# Side-chain changes in a nanobody against an archaeal PRC-barrel protein

The target, a PRC-barrel domain-containing protein from Archaeoglobi, presents helices, strands and loops in which hydrophobic and charged side chains lie close together. A binder must cover nonpolar surface without stranding polar groups away from water. All structures and binding effects described here are computed, not measured.

Target sequence: MEMICKFVVKDGKIIGESIDVFENNLIVKSGSDFIGIPLESVVEVDKERITVKDFDESLAKEVGKKWMVEKSKPVSLEELEKMGL

Starting nanobody (VHH): QVQLQESGGGLVQAGGSLRLSCTYSGQTLFITQVGWFRQAPGKERETVATILQLSGETQYADAVKGRFTISRDNAKDTVYLEMNSLKPEDTAVYYCASRSLGSAARYEVNWGQGTQVTVSS

Co-folded model of the target and the binder:
């Protein structure tokens, strides 16, 4: 079941777009922010949408920050050259 | 996709200075790392300097430490390479490259076209 590139809906409102799954969280781009919603909060997935129930918004923001740090970890100068060539 | 354009290259006397610019545009989730690279005639491309988007941490090749500075201006979507105390051996085509997350959170690497730097003795 595809979990990314879908509108994420809470209480009938679109809150963002799903972009990744990370450590049992759905990563959602909401405006310029990234948040992580626990997969246990997902109640329905269809072709274009993921419906979520209530979740801890403060924790979701912290998960989003953790995800950004993980995705931004440096590669060595040698590794970067290899990836670019 | 991210598109990159270098500028600021040229001819300069040994001991002189130049500032290169790398302006990026296009669609991406975010850029994770930007680097400057160079290739002299008959040589392999080599890393000059890199900067991490999130932390701002920088890394430099030994040959340029103390002479070159990488920096960025997020408001202008631009990364710079300030080159001071230039030497003839710095003569090369200079490229910028970015590592970014694209759609579906896949890493992508994109390169600019290059800008010539020539340091005369």

Numbering is sequential along each chain and follows no antibody scheme. Every mutation is in the binder and is made on the reference, the best design so far.

## Round 1: Leu52Tyr

The Leu52Tyr variant is predicted to bind less avidly than the reference, here the starting design. Leu52, in CDR2, rests against target loop residue Pro74. Tyrosine brings a larger, more rigid side chain, and the variant cannot be placed reliably, so the cause remains unclear.

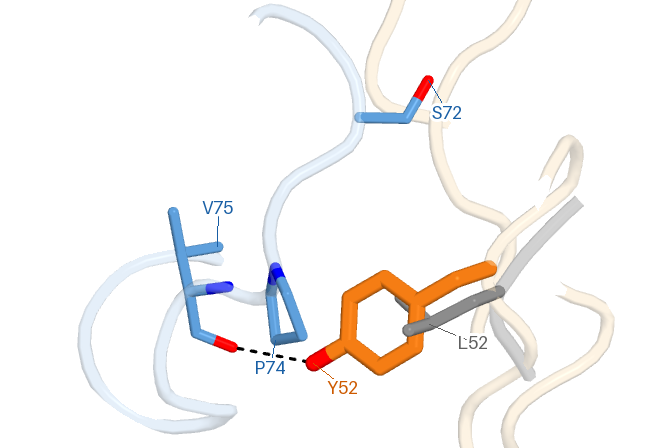
Leu52Tyr beside target Ser72, Pro74 and Val75, with the old side chain gray, the new one orange and target residues blue. Here and below, any dashes link polar atoms that lie close in one sampled model; the discussion ignores those that don't recur across predictions.

## Round 2: Leu29Tyr + Leu54Ile

In predicted binding, Leu29Tyr + Leu54Ile underperforms the reference. Leu29 in CDR1 touches target Ile19, while Leu54 in CDR2 lies against the target helix at Met68, Val69 and Ser72. No dependable pose emerges. Either the added ring or the shifted branch point could disturb the fit.

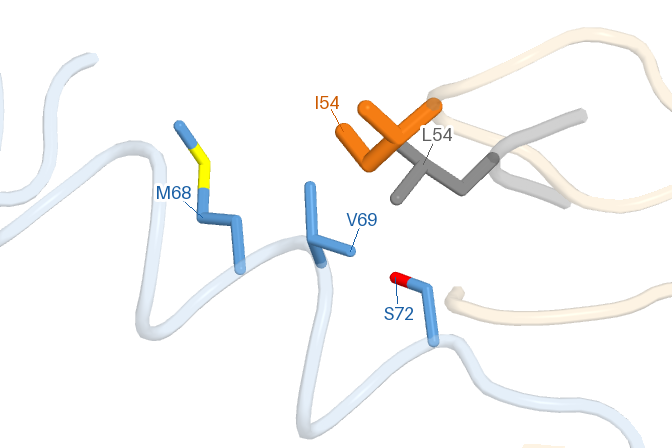
Leu54Ile near target Met68, Val69 and Ser72.

## Round 3: Leu54Arg

Leu54Arg greatly weakens predicted binding. The leucine's helical contacts are largely nonpolar, and arginine would bring a charge to a patch that probably cannot compensate for its lost water. The variant has no well-defined binding mode.

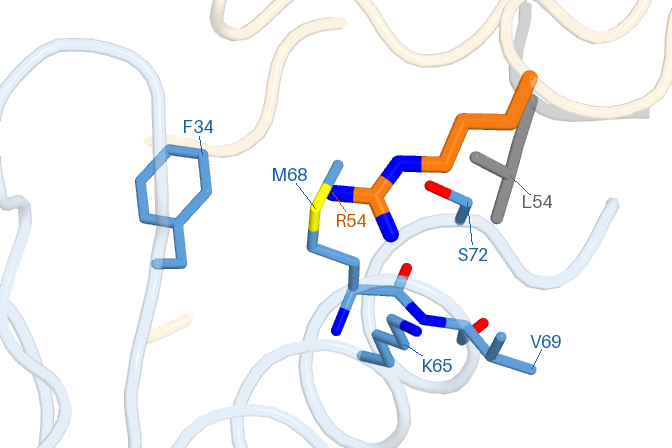
Leu54Arg, overlaid on the reference pose, near target Phe34, Lys65, Met68, Val69 and Ser72.

## Round 4: Leu52Tyr + Gln59Phe

For Leu52Tyr + Gln59Phe, the computed verdict is a large loss. Leu52 contacts target Pro74, whereas Gln59, also in CDR2, has no stable partner. The new pose is uncertain, but the loss exceeds that of Leu52Tyr alone, suggesting that phenylalanine adds a cost in this background.

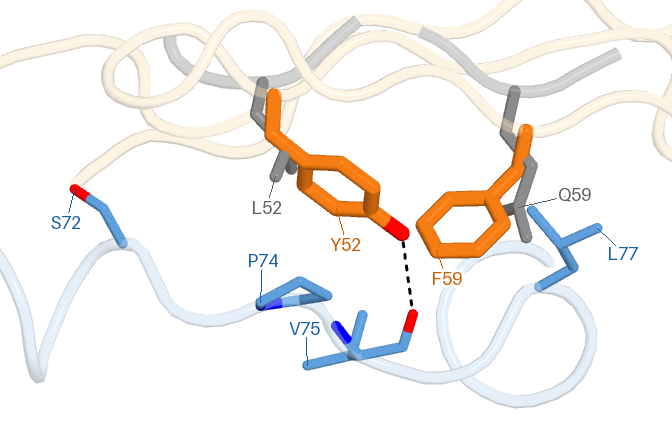
Leu52Tyr + Gln59Phe near target Ser72, Pro74, Val75 and Leu77.

## Round 5: Leu101Val

The Leu101Val variant is expected to bind more avidly than the reference. In CDR3, Leu101 lies against target Trp67 and Lys71; valine retains the Lys71 contact. Binder Phe30 now also reaches Lys71, and Ala105 forms a backbone hydrogen bond with it, although Leu54 loses target Met68. The shorter hydrophobic side chain may let neighboring residues settle closer to the helix. This variant becomes the reference.

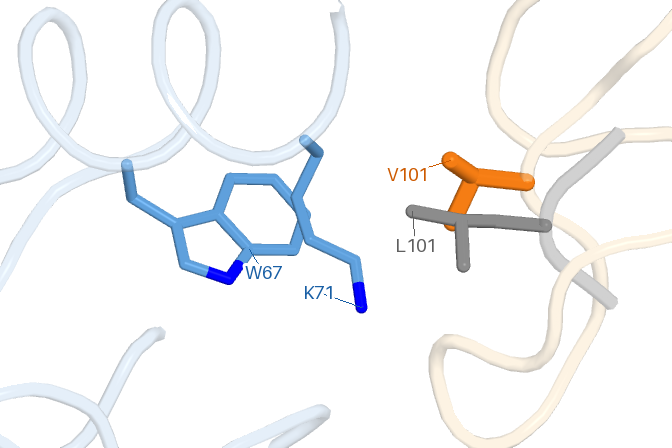
Leu101Val beside target Trp67 and Lys71.

## Round 6: Leu54Tyr + Val101Leu

Modelled binding of Leu54Tyr + Val101Leu falls far short of the reference. The pair replaces the leucine touching target Val69 and Ser72 and undoes the favorable valine at target Lys71, leaving no credible pose. The reversion presumably contributes, and the tyrosine may be too bulky against the helix.

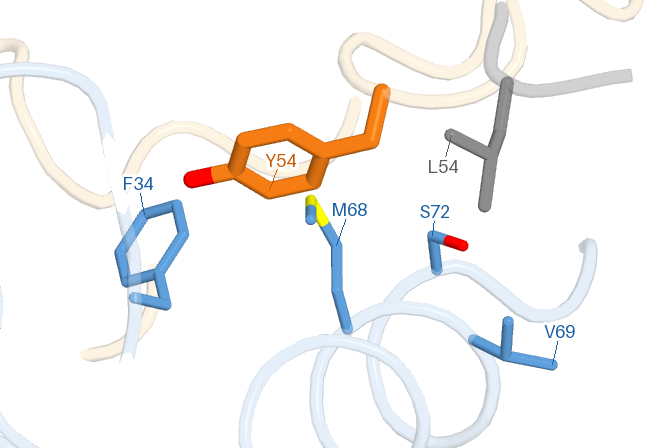
Leu54Tyr near target Phe34, Met68, Val69 and Ser72.

## Round 7: Arg99Gly + Tyr107Arg

Arg99Gly + Tyr107Arg is predicted to weaken binding. In CDR3, Arg99 hydrogen-bonds to the backbone of target Lys73 and touches Val75; glycine does neither. Arg107 keeps the tyrosine's hydrogen bond to the target Lys71 backbone and adds one to that of Glu70, but gives up packing against Lys71, as does binder Phe30. Binder Leu54 and Val109 pick up target Met68 and Gly84, respectively. These gains apparently do not repay the losses, though the two mutations cannot be separated.

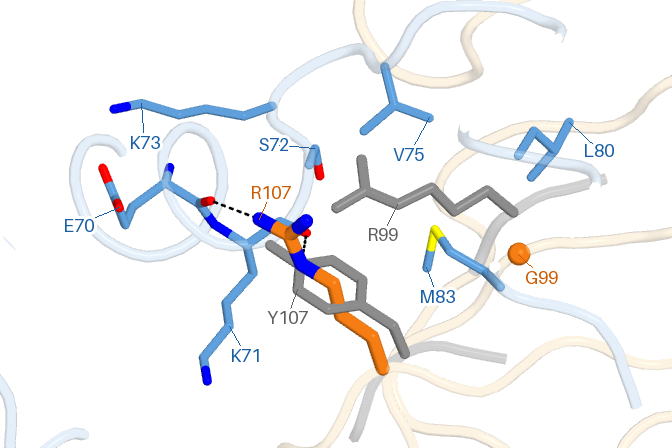
Arg99Gly + Tyr107Arg near target Glu70, Lys71, Lys73 and Val75.

## Round 8: Val101Lys

The predicted verdict on Val101Lys is a heavy loss. Valine sits against target Lys71, so the mutation would put a long, positively charged side chain beside another. Repulsion and crowding are both plausible, but no reliable pose distinguishes them.

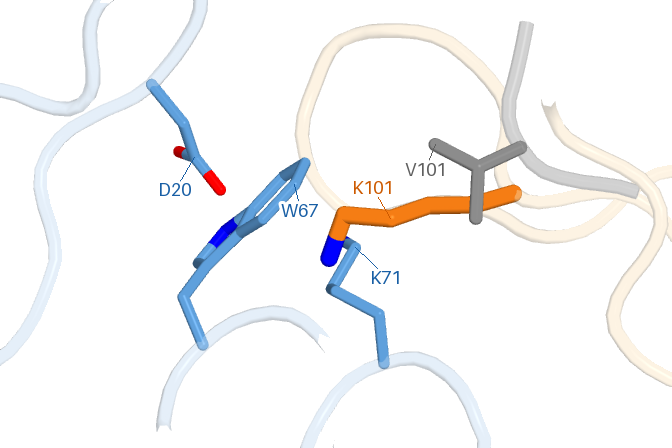
Val101Lys, overlaid on the reference pose, near target Asp20, Trp67 and Lys71.

## Round 9: Gln33Leu + Ala104Arg

The Gln33Leu + Ala104Arg variant is predicted to bind more avidly than the reference. In CDR1, Gln33 hydrogen-bonds to the target Val75 backbone, whereas leucine only grazes Val75 and Leu80. In CDR3, Ala104 scarcely reaches target Ile4 and Ile19, but arginine forms a salt bridge with Glu2 and lies along Ile4 and Cys5. Binder Leu29 also regains target Ile19. Arginine's long stem and charged tip seem well matched to this patch, although neither mutation is tested alone. Both are carried forward.

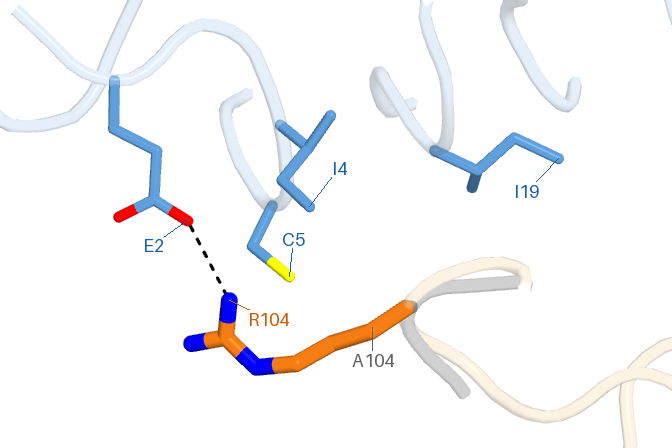
Ala104Arg near target Glu2, Ile4, Cys5 and Ile19.

## Round 10: Leu52Tyr

In computed binding, Leu52Tyr outperforms the reference. Where leucine touches only target Pro74, tyrosine covers Lys73 and Pro74 and hydrogen-bonds to the Val75 backbone. Binder Leu29 gains target Phe34 and binder Glu57 gains Pro74, while Arg99 loses its bond to the Lys73 backbone.

The same mutation is unfavorable in round 1, so its effect depends on the three mutations adopted since. One possibility is that removing Gln33 frees the Val75 backbone for tyrosine. Tyr52 joins the reference.

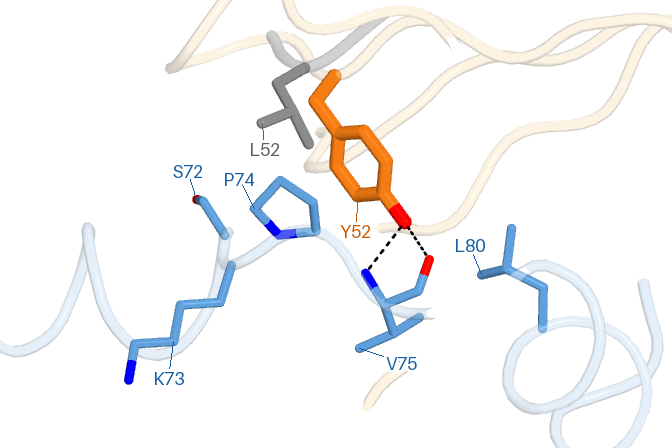
Leu52Tyr near target Ser72, Lys73, Pro74, Val75 and Leu80.

## Round 11: Tyr52Ser

Tyr52Ser sharply weakens predicted binding. Serine keeps a hydroxyl but merely brushes target Ser72, forfeiting the contacts with Lys73, Pro74 and Val75. Binder Phe37 and Gln59 also lose target Leu85 and Leu77, respectively, although Arg99 recovers its Lys73 bond. A hydroxyl seems of little use without the ring's reach and surface.

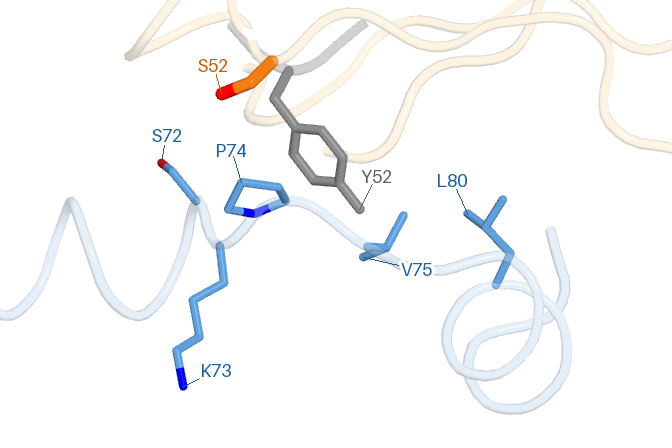
Tyr52Ser near target Ser72, Lys73, Pro74, Val75 and Leu80.

## Round 12: Thr32Tyr + Tyr107Lys

For Thr32Tyr + Tyr107Lys, the modelled verdict is a large loss. Thr32 in CDR1 touches target Ser72, while Tyr107 rests on target Lys71 and Met83 and bonds to the Lys71 backbone. The variant cannot be positioned with confidence. Bulk at 32, positive charge at 107, or both could be responsible.

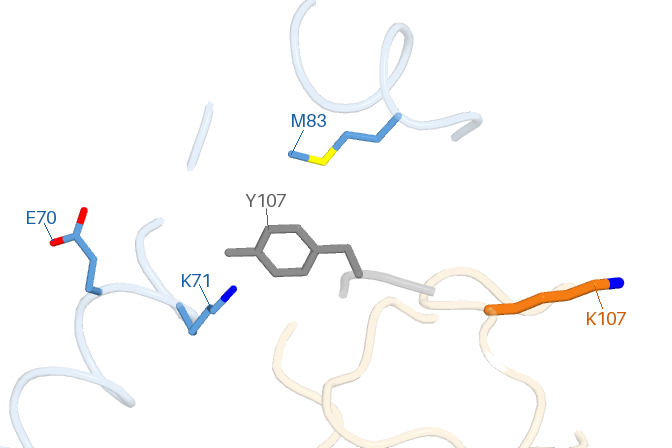
Tyr107Lys, overlaid on the reference pose, near target Glu70, Lys71 and Met83.

## Round 13: Tyr52Gly

The Tyr52Gly variant is expected to bind far less avidly than the reference. Glycine makes only glancing contact with target Ser72, leaving Lys73 to Val75 without the tyrosine's cover, and binder Gln59 again loses target Leu77. Together with serine, this suggests that position 52 needs a substantial side chain.

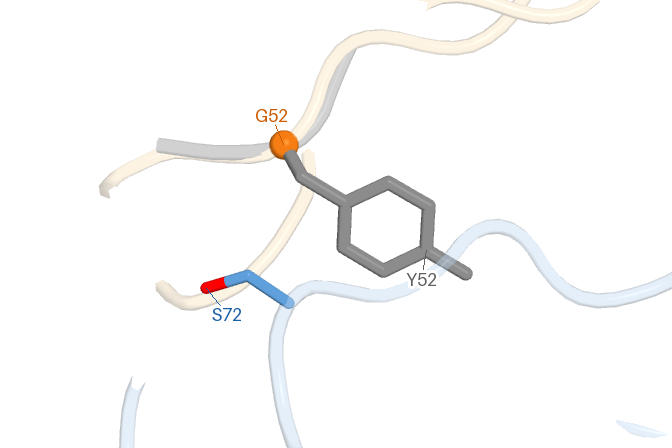
Tyr52Gly near target Ser72, with the old binder overlaid on the new pose.

## Round 14: Val101Ser

Predicted binding of Val101Ser lags far behind the reference. Valine here touches both target Trp67 and Lys71, and serine yields no convincing pose. Small size alone is apparently insufficient: the indole and the lysine's aliphatic stem probably need a nonpolar partner.

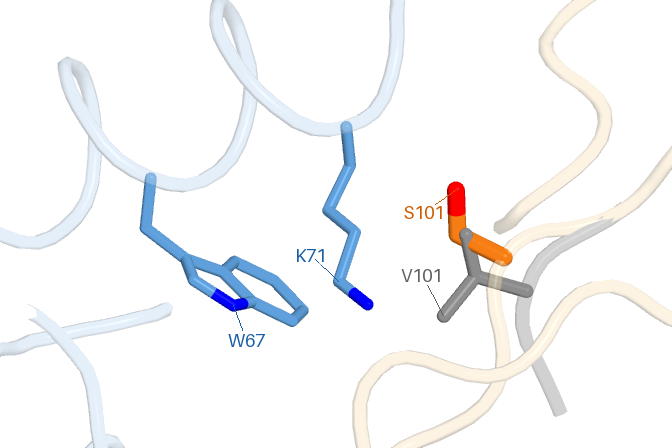
Val101Ser, overlaid on the reference pose, near target Trp67 and Lys71.

## Round 15: Phe30Gly + Leu33Lys

Phe30Gly + Leu33Lys is computed to weaken binding severely. In CDR1, Phe30 nestles among target Phe34, Trp67, Met68 and Lys71, and Leu33 now lies against target Leu80. The pair removes an aromatic ring and charges a hydrophobic contact. Either change could explain why the pose becomes undefined.

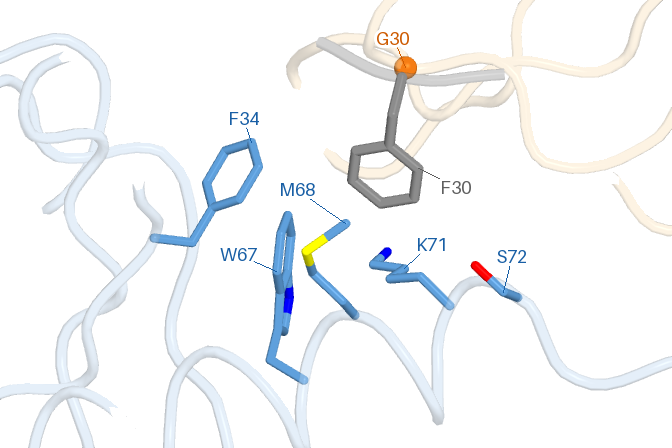
Phe30Gly, overlaid on the reference pose, near target Phe34, Trp67, Met68, Lys71 and Ser72.

## Round 16: Tyr52Asn + Arg104Gly

The predicted verdict on Tyr52Asn + Arg104Gly is a steep loss. The pair removes the ring on target Lys73 and Pro74 along with the salt bridge to target Glu2, and no trustworthy pose remains. Asparagine can hydrogen-bond but is probably too short to replace tyrosine; its share of the loss is unknown.

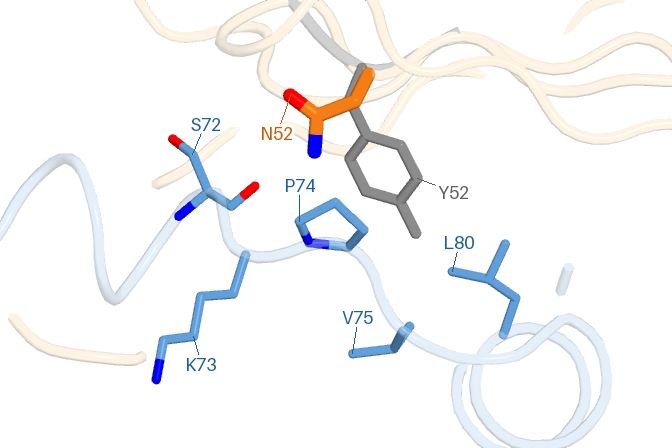
Tyr52Asn, overlaid on the reference pose, near target Ser72, Lys73, Pro74, Val75 and Leu80.

## Round 17: Tyr107Phe

The Tyr107Phe variant is expected to bind about as well as the reference. Phenylalanine preserves the packing against target Lys71 and Met83 but lacks the hydrogen bond to the Lys71 backbone. The ring therefore seems to matter more than the hydroxyl. The reference keeps Tyr107.

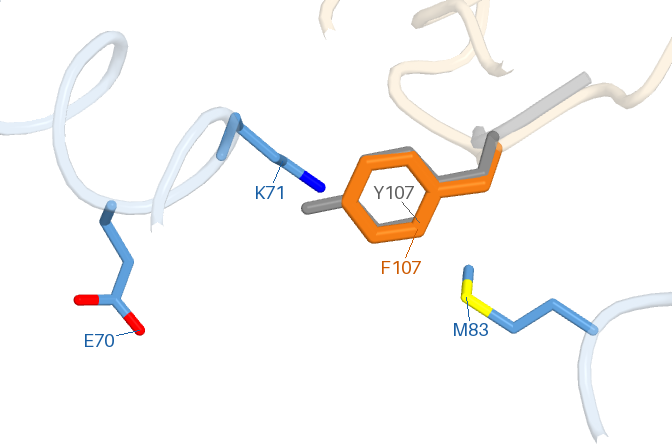
Tyr107Phe near target Glu70, Lys71 and Met83.

## The resulting design

The best design is that of round 10, carrying Gln33Leu + Leu52Tyr + Leu101Val + Ala104Arg. It is predicted to bind far better than the starting nanobody, with a confidently modelled interface.

Final sequence: QVQLQESGGGLVQAGGSLRLSCTYSGQTLFITLVGWFRQAPGKERETVATIYQLSGETQYADAVKGRFTISRDNAKDTVYLEMNSLKPEDTAVYYCASRSVGSRARYEVNWGQGTQVTVSS

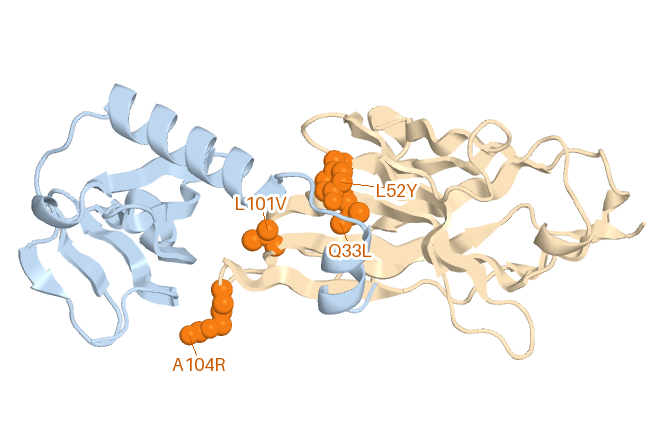
The final complex, with the target pale blue, the binder pale orange and the mutated side chains as orange spheres.

## What the target wants from a binder

The predictions favor nonpolar cover for the target helix from Trp67 to Ser72. Binder position 101 does best with compact, hydrophobic valine, and position 107 accepts either tyrosine or phenylalanine. Leu54 and Phe30 complete this cover, although Phe30 is changed only as part of a pair.

Against the target loop from Lys73 to Val75, tyrosine is favored at binder position 52, but only once the other three mutations are present. Arg104, reaching target Glu2, and Leu33, beside target Leu80, are favored as a pair. Binder framework residues Phe37, Thr47 and Trp111 add untested contacts with target Leu77 and Leu85.

The predictions argue against arginine at binder position 54, lysine or serine at 101, and serine or glycine at 52. Less certainly, they disfavor positive charge at 107 and aromatic rings at 29, 32, 54 and 59, all tried only in pairs.